# Fitting a nanobody to the helices of UPF0122 protein GX498_09090

The site on UPF0122 protein GX498_09090, from Eubacteriales, posed a problem of mixed chemistry. Its helices displayed leucines and aromatic rings among charged and polar groups, so a binder had to cover greasy surface while compensating any polar group it stripped of water.

Target sequence: MIEDVVKKTLLFDFYGQLLTDKQRNIVEMYYGHDLSLSEISEQIGISRQGVYDTLKRAEATLEEYEDRLKLVDRFLQQKKILSDITSMLDEIINEGYDDIEDIKNRLKKIKIFIEKLD

Starting nanobody: QVQLVESGGGMVQPGGSLRLSCAASGFTDPLGTLHWVRRAPGKGPEWVSTIKTTTDKTSYADSVEGRFTISRDNAKNTLYLQMNSLKPEDTALYYCAKMRRDLKIPFGGYWGQGTQVTVSS

In silico complex, binder last:
């Protein structure tokens, strides 16, 4: 599954525009620019605890949006289907086959996967 | 610059209709999935409807199915939501959203600022 940092970055990519400007700025500084809480605190002029609290609220908000909207989950499902189709096509292209009926069955399976993209 | 701008909101009586528009600009990738999402006062976001640009296949939340219709005009690069038989429960800030199909392009989702729909007598 997705590692926690990668998951939070993906949530921010999908929902970050729905955050307040303050929340978005702090999340971007922390995850995007790899700044410490202390460095962010110095740069924007609030306490380290204030930065931490804002970051944790922003993260919770992003998770709530995904719980309700599932847009990241939908995207990951589509990406997996495309990956599976590509793999099945690669198997047909790069591997030997015993007969034409085997190829036809594999192509029928790929057509079913393509329909799931819709 | 990538931008989504909603319009067409307003005040309407129960049973009335509104048509929301979402103008898209600055996108280099026309493919993907377009959504309407709403947020009622004091509540979290609720998914409303989706259209897939490649097939024009549509889907709707149970609460709006049969009353709302999502559509798209490719020539105008505009997304629409026709809302009929409006109820007070439909009162919300309505956002359009476009999700990118490829993570290689910076960040995955775009949202407009929202347009307010108010249904009251």
């Amino acid at each position: 599954m997705i590692e926690d940092v990668v998951k939070k970055t993906l949530l921010f990519d999908f929902y970050g525009q729905l955050l307040t400007d303050k929340q978005r700025n702090i999340v971007e500084m922390y995850y995007g620019h790899d700044l410490s809480l202390s460095e962010i605190s110095e740069q924007i002029g609030i306490s380290r605890q204030g930065v931490y609290d804002t970051l944790k609220r922003a993260e919770a908000t992003l998770e709530e949006y995904e719980d309700r909207l599932k847009l990241v989950d939908r995207f990951l499902q589509q990406k997996k289907i495309l990956s599976d189709i590509t793999s099945m096509l690669d198997e047909i292209i790069n591997e030997g086959y015993d007969d034409i009926e085997d190829i036809k069955n594999r192509l029928k399976k790929i057509k079913i996967f393509i329909e799931k993209l819709d | 610059q990538v931008q989504l701008v909603e319009s067409g909101g307003g005040m309407v009586q129960p049973g009335g209709s509104l048509r929301l528009s979402c103008a898209a600009s600055g996108f280099t990738d026309p493919l993907g999935t377009l959504h309407w999402v709403r947020r009622a006062p004091g509540k979290g976001p609720e998914w409303v409807s989706t259209i897939k640009t490649t097939t024009d296949k549509t889907s709707y939340a149970d609460s709006v199915e049969g009353r709302f219709t999502i559509s798209r005009d490719n020539a105008k690069n505009t997304l629409y939501l026709q809302m009929n038989s409006l109820k007070p429960e439909d009162t919300a800030l309505y956002y359009c959203a476009k999700m990118r199909r490829d993570l290689k392009i910076p960040f995955g989702g775009y949202w407009g600022q929202g347009t307010q729909v108010t249904v009251s007598s």

Nothing was measured in the lab: both the structures and the effect of each change were computed. Numbering is sequential along each chain and follows no antibody scheme.

At the start, the binder's framework residues V37, R39, P45, Y95 and W111 covered a patch around target L18, Y65 and L69. Its CDR3 loop lay across target D13, F14, L71 and F75.

## G109→Y

Binder G109, in CDR3, made a backbone-to-backbone hydrogen bond with target D13. With tyrosine there, predicted affinity was higher, and the candidate became the best design so far.

The ring rested on target F14 and L71. The backbone bond went, as did the packing of binder M99 on target F14 and binder L103 on target F75. Covering the hydrophobic pair probably outweighed those losses.

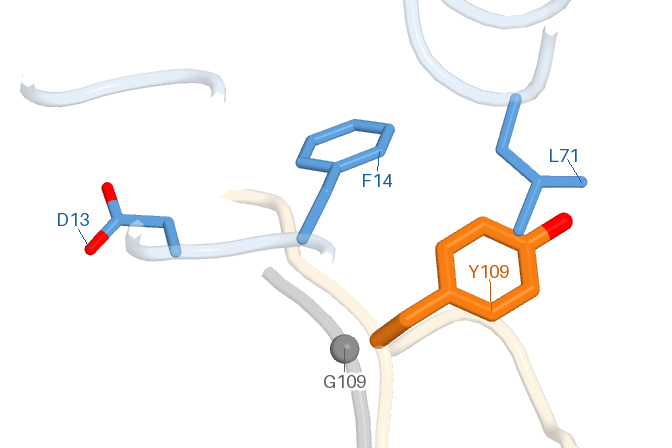
G109→Y beside target D13, F14 and L71, with the old residue gray, the new one orange and the target blue. Only one of the repeated predictions is pictured each time, with dashes for its possible hydrogen bonds; some don't hold up in repeat predictions, and the text doesn't count them.

## D29→F, M99→V, F107→G and Y109→A

Binder D29, in CDR1, had no steady partner. In CDR3, M99 grazed target F75, F107 packed against it, and Y109 covered target F14 and L71. Replacing all four left predicted affinity about the same, and the changes were not kept.

Binder F29 found no partner either, and G107 made only glancing contacts. V99 and A109 both met target F14, and A109 restored the backbone bond to target D13. These gains may have offset the loss of two CDR3 rings.

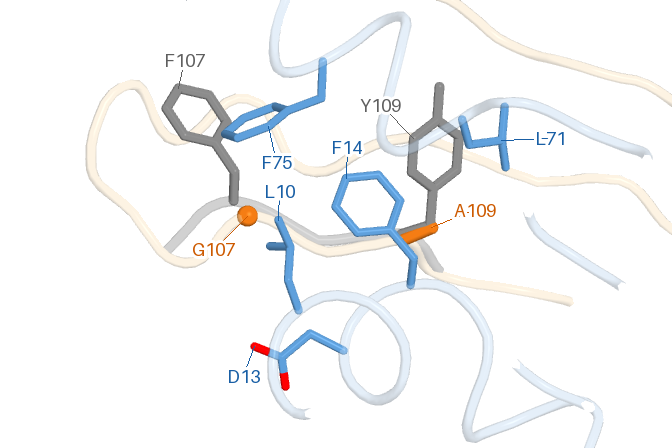
Y109→A and F107→G with target L10, D13, F14, L71 and F75.

## F107→R, G108→A, Y109→Q and Y110→Q

In this stretch of CDR3, F107 lay on target F75 and Y109 on target F14 and L71, while G108 brushed target D13 and F14, and Y110 brushed target Q17. The candidate had lower predicted affinity and was set aside.

Binder Q109 still reached target F14 and L71, and A108 met target F14, but R107 only skimmed target D13 and Q17. Trading aromatic for polar side chains over a greasy surface was a plausible cost, though no change was isolated.

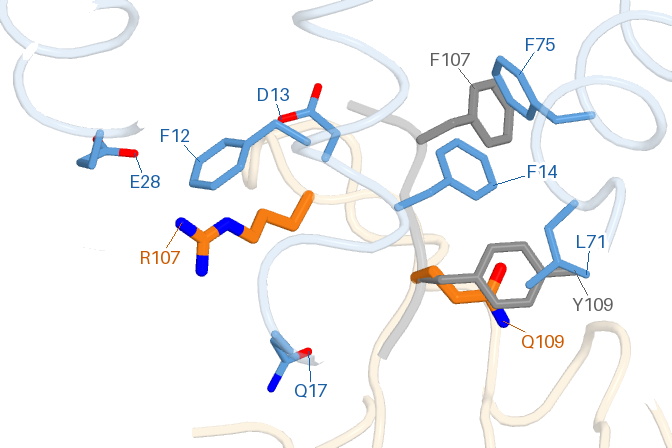
Y109→Q and F107→R near target D13, F14, Q17, L71 and F75.

## T33→R, G108→T, Y109→H and Y110→W

Binder T33, in CDR1, lightly touched target R74 and D118. G108 and Y110 were similarly peripheral, while Y109 sat on target F14 and L71. Predicted affinity was far lower, so the design carrying G109→Y alone stayed ahead.

The complex could not be modelled reliably, leaving no contacts to explain the fall.

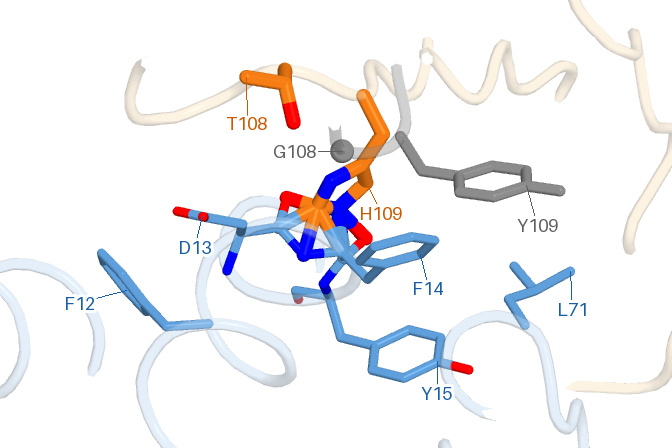
Y109→H and G108→T with target F12, D13, F14, Y15 and L71.

## G108→M

Binder G108 only brushed target D13 and F14. Methionine made no appreciable difference to predicted affinity, and glycine stayed.

The new side chain leaned on target D13. A nonpolar chain presumably had little to gain against an aspartate.

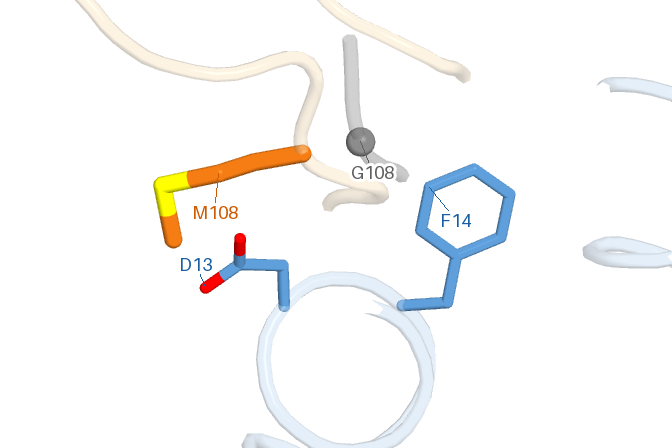
G108→M beside target D13 and F14.

## R101→F, F107→G and Y109→A

Binder R101, in CDR3, hydrogen-bonded to the backbone of target D118. F107 covered target F75, and Y109 covered target F14 and L71. The three changes together gave higher predicted affinity and were carried forward.

Binder F101 settled on target F75, Q78 and L82, while G107 made only faint contacts. A109 touched target F14 and bonded to the backbone of target D13. Binder M99 also gained target F14 and R74, and L103 gained target L82. The changes at 107 and 109 had already appeared in a neutral combination, which pointed to hydrophobic packing from 101 as the likely benefit without proving it.

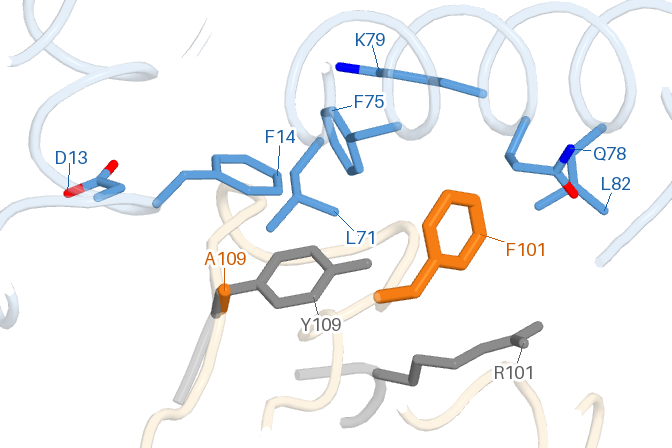
Y109→A and R101→F with target D13, F14, L71, F75, Q78 and L82.

## F101→L

Binder F101, lying on target F75, Q78 and L82, was replaced by leucine. Predicted affinity rose, making this the best design so far.

Leucine kept target F75 and Q78 and touched K79 in place of L82. The position evidently did not require a ring, and a smaller, branched side chain may have fitted the helix more comfortably.

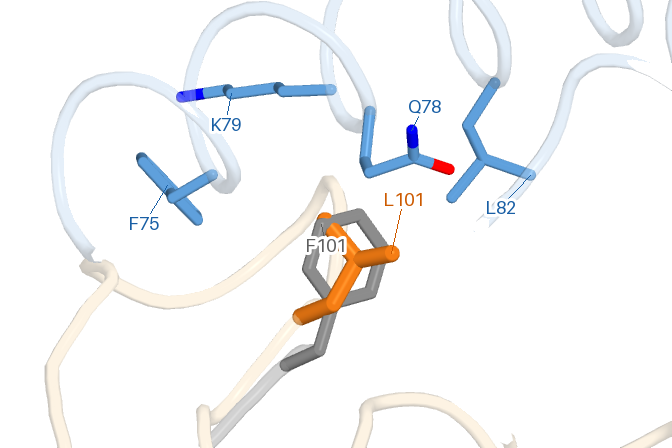
F101→L against target F75, Q78, K79 and L82.

## D29→F, L101→R, L103→G and G108→A

Binder L101 contacted target F75, Q78 and K79, and L103 continued along that helix to target L82 and S83. Binder D29 had no steady contact, and G108 scarcely met target D13 and F14. This combination sent predicted affinity far lower and was dropped.

No dependable pose emerged. Removing both leucines from the helix was a reasonable suspect, but there were no contacts to confirm it.

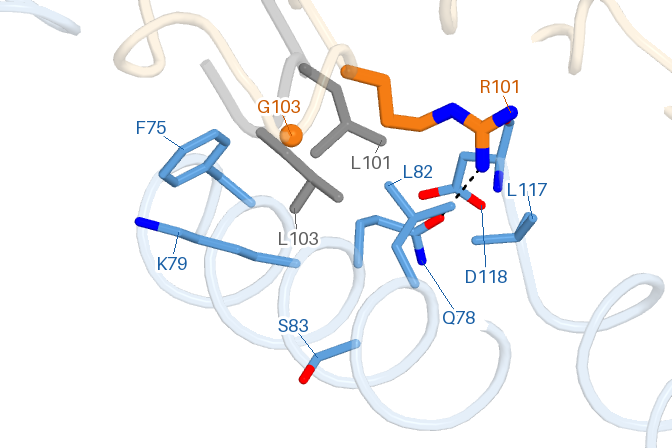
L101→R and L103→G with target F75, Q78, K79, L82 and S83.

## L103→G

Here only binder L103 changed, giving up the side chain that lay on target L82 and S83. Predicted affinity was lower, and leucine was retained.

Glycine made no lasting contact, and binder L101 also lost target Q78 and K79. L103 therefore seemed both to cover surface itself and to steady its neighbor against the helix.

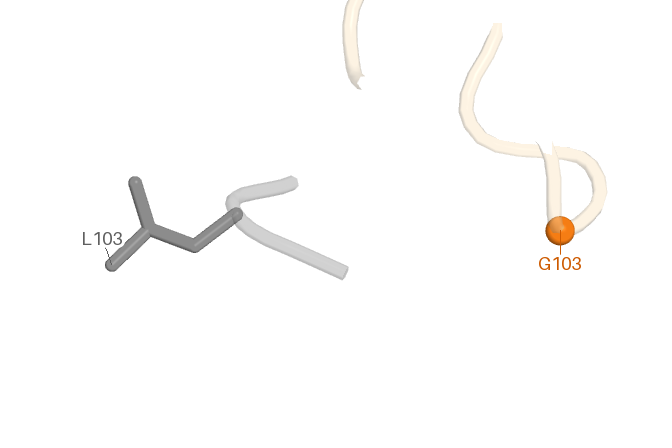
L103→G, with the old binder laid onto the new pose.

## M99→V

Binder M99 lay among target F14, R74 and F75. Shortening it to valine left predicted affinity essentially level, so methionine remained.

Valine kept target F14 and F75 but not R74. The aromatic contacts apparently supplied most of what this position offered.

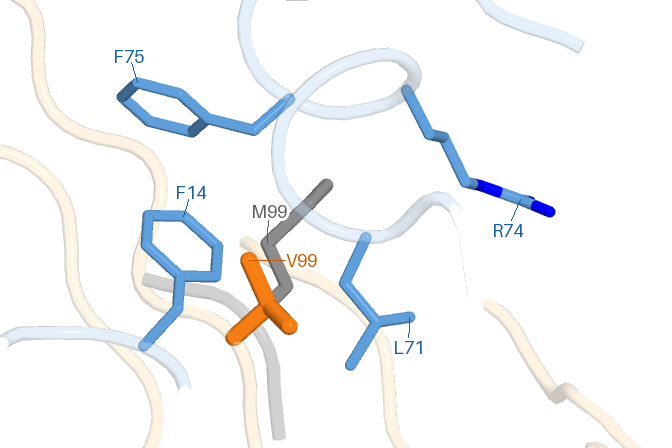
M99→V among target F14, L71, R74 and F75.

## M99→Y, L101→I and G107→I

Binder M99 touched target F14, R74 and F75, and L101 touched target F75, Q78 and K79. G107 passed lightly over target L10, D13, F14 and F75. The candidate came out lower in predicted affinity and was not kept.

Binder Y99 held the same partners and added hydrogen bonds to target R74 and D118. I101 exchanged target K79 for L82, and I107 met target F75, but framework R39 lost its hydrogen bond to target Y65. The added bulk may have shifted the binder, costing more than the new bonds returned.

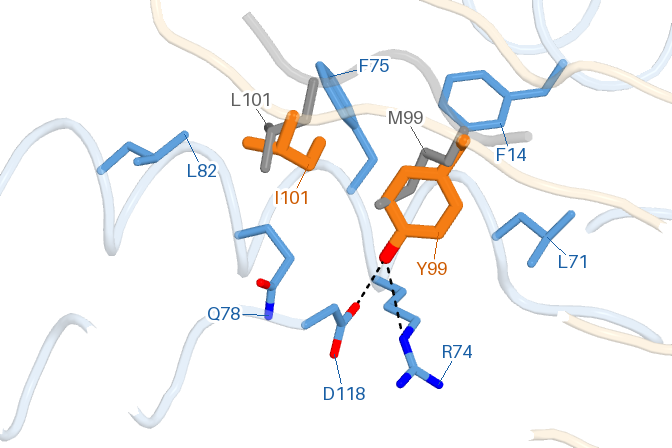
M99→Y and L101→I with target F14, R74, F75, Q78, L82 and D118.

## G107→Y

Binder G107, which skirted target L10, D13, F14 and F75, became tyrosine. The result was lower predicted affinity, and glycine stayed.

The ring reached target F75, but binder L101 lost target K79. With L101 already on that phenylalanine, another large side chain probably crowded the loop.

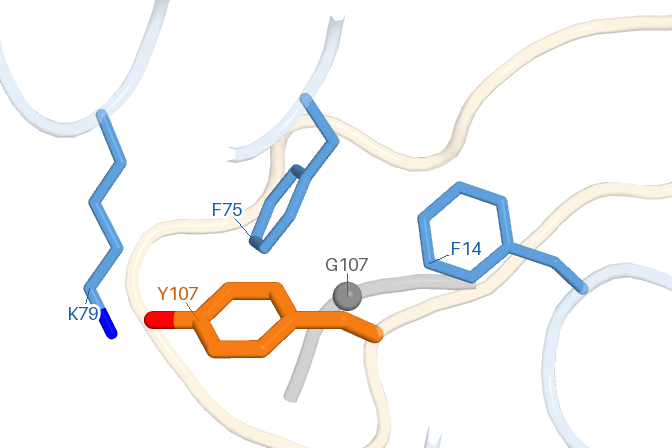
G107→Y near target F14, F75 and K79.

## L103→F

Phenylalanine replaced binder L103, which rested on target L82 and S83. Predicted affinity fell, and the change was discarded.

The ring retained only target L82. Since glycine had also done worse, the position seemed to depend on leucine's size and shape as well as its hydrophobicity.

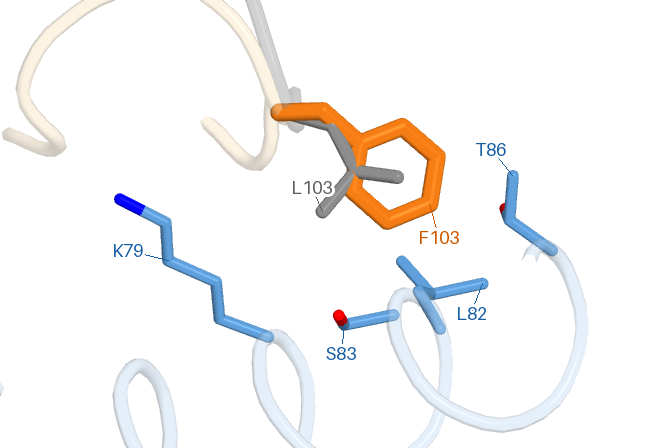
L103→F beside target K79, L82, S83 and T86.

## G107→W

Tryptophan took the place of binder G107 and its faint contacts around target F14 and F75. Predicted affinity was lower than for the best design so far, which stood.

The indole packed against target F75, while binder L101 lost target K79 and binder L103 lost target L82. As with tyrosine, a local contact appeared to come at the leucines' expense.

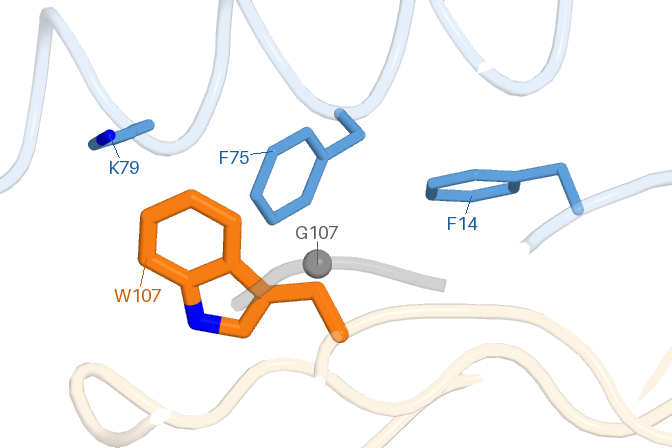
G107→W near target F14, F75 and K79.

## L31→F, D56→G and M99→V

Binder L31, in CDR1, touched target L82. D56, in CDR2, had no steady partner, and M99 met target F14, R74 and F75. Predicted affinity hardly moved, and none of the changes was carried forward.

Binder F31 added target L117, G56 remained unengaged, and V99 contacted target F14, L71 and F75. Valine again seemed tolerated, and the extra reach from 31 brought no evident benefit in this combination.

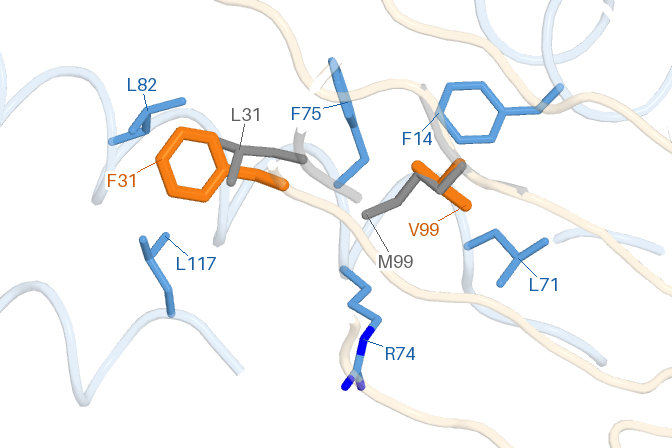
M99→V and L31→F with target F14, L71, R74, F75, L82 and L117.

## H35→D, T54→R, A109→L and Y110→Q

Binder H35, in CDR1, lay against target L71 and R74, while T54, in CDR2, had no regular contact. A109 touched target F14 and bonded to the backbone of target D13, and Y110 grazed target Q17. Predicted affinity was higher, and this candidate became the best design so far.

Binder D35 formed a salt bridge with target R74. R54 lay on target I114 and hydrogen-bonded to the backbones of target I114 and L117. L109 gave up the backbone bond but covered target F14 and L71, and Q110 had no steady partner.

Elsewhere, binder T33 gained a hydrogen bond to target R74, and binder K52 a salt bridge to target D118. Binder M99 traded target F14 for L71, while W111 lost its packing on target L69 and its backbone bond to target Q17. Complementary charges and fuller hydrophobic cover could both have helped, but their shares could not be separated.

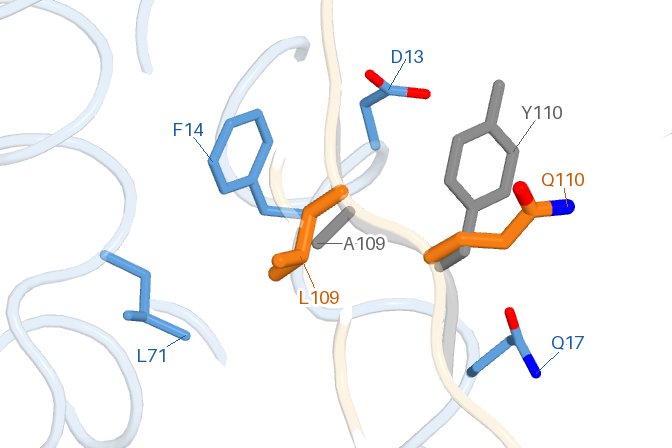
A109→L and Y110→Q with target D13, F14, Q17 and L71.

## L31→F, D35→H, R54→S and L109→A

Binder L31 touched target L82, D35 paired with target R74, R54 held target I114 and L117, and L109 covered target F14 and L71. Changing all four lowered predicted affinity, and the candidate was set aside.

Binder F31 and S54 had no stable contacts, H35 touched only target L71, and A109 returned to target D13 and F14. Binder T33 lost target R74 and D118, and R39 lost its bond to the backbone of target L18. New bonds from binder Q110 and W111 to target Q17, and M99's return to target F14, apparently did not compensate. This supported the value of binder D35, R54 and L109 as a group, although L31→F could have shared the blame.

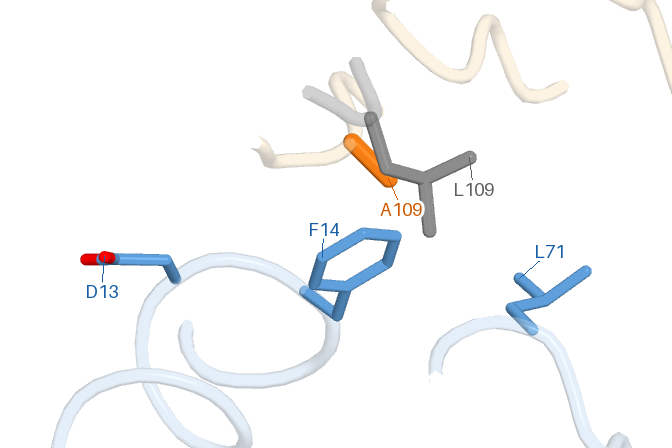
L109→A beside target D13, F14 and L71.

## The design with H35→D, T54→R, R101→L, F107→G, G109→L and Y110→Q

The best design overall carried these six differences from the start. Its predicted affinity was far higher, and its interface was modelled with confidence.

Final nanobody: QVQLVESGGGMVQPGGSLRLSCAASGFTDPLGTLDWVRRAPGKGPEWVSTIKTRTDKTSYADSVEGRFTISRDNAKNTLYLQMNSLKPEDTALYYCAKMRLDLKIPGGLQWGQGTQVTVSS

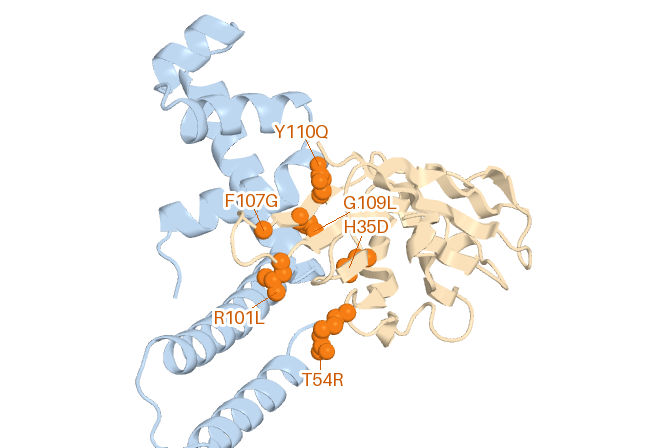
The whole final complex, with the target pale blue, the binder pale orange and the side chains that differ from the start as orange spheres.

## What this target wanted

The predictions favored medium-sized aliphatic side chains in CDR3. Binder L101 and L103 followed the target helix from F75 to T86, and leucine beat phenylalanine at each in single changes. Binder 109 favored hydrophobic cover for target F14 and L71, supplied by tyrosine or, within a combination, leucine. Binder 99 accepted methionine or valine. The framework contacts around target L18, Y65 and L69 formed the other part of the interface, but those binder residues were never varied.

Around this core, the predictions favored complementary polar groups, with binder D35 and T33 at target R74, binder K52 at target D118, and binder R54 at the backbone of target I114 and L117. That evidence came only from combined changes.

The predictions argued against a large ring at binder 107 once L101 was present, against removing the side chain at 103, and against combinations that put polar residues in place of CDR3's hydrophobic ones. They favored keeping glycine at 107, probably because it let the two leucines stay seated on the helix.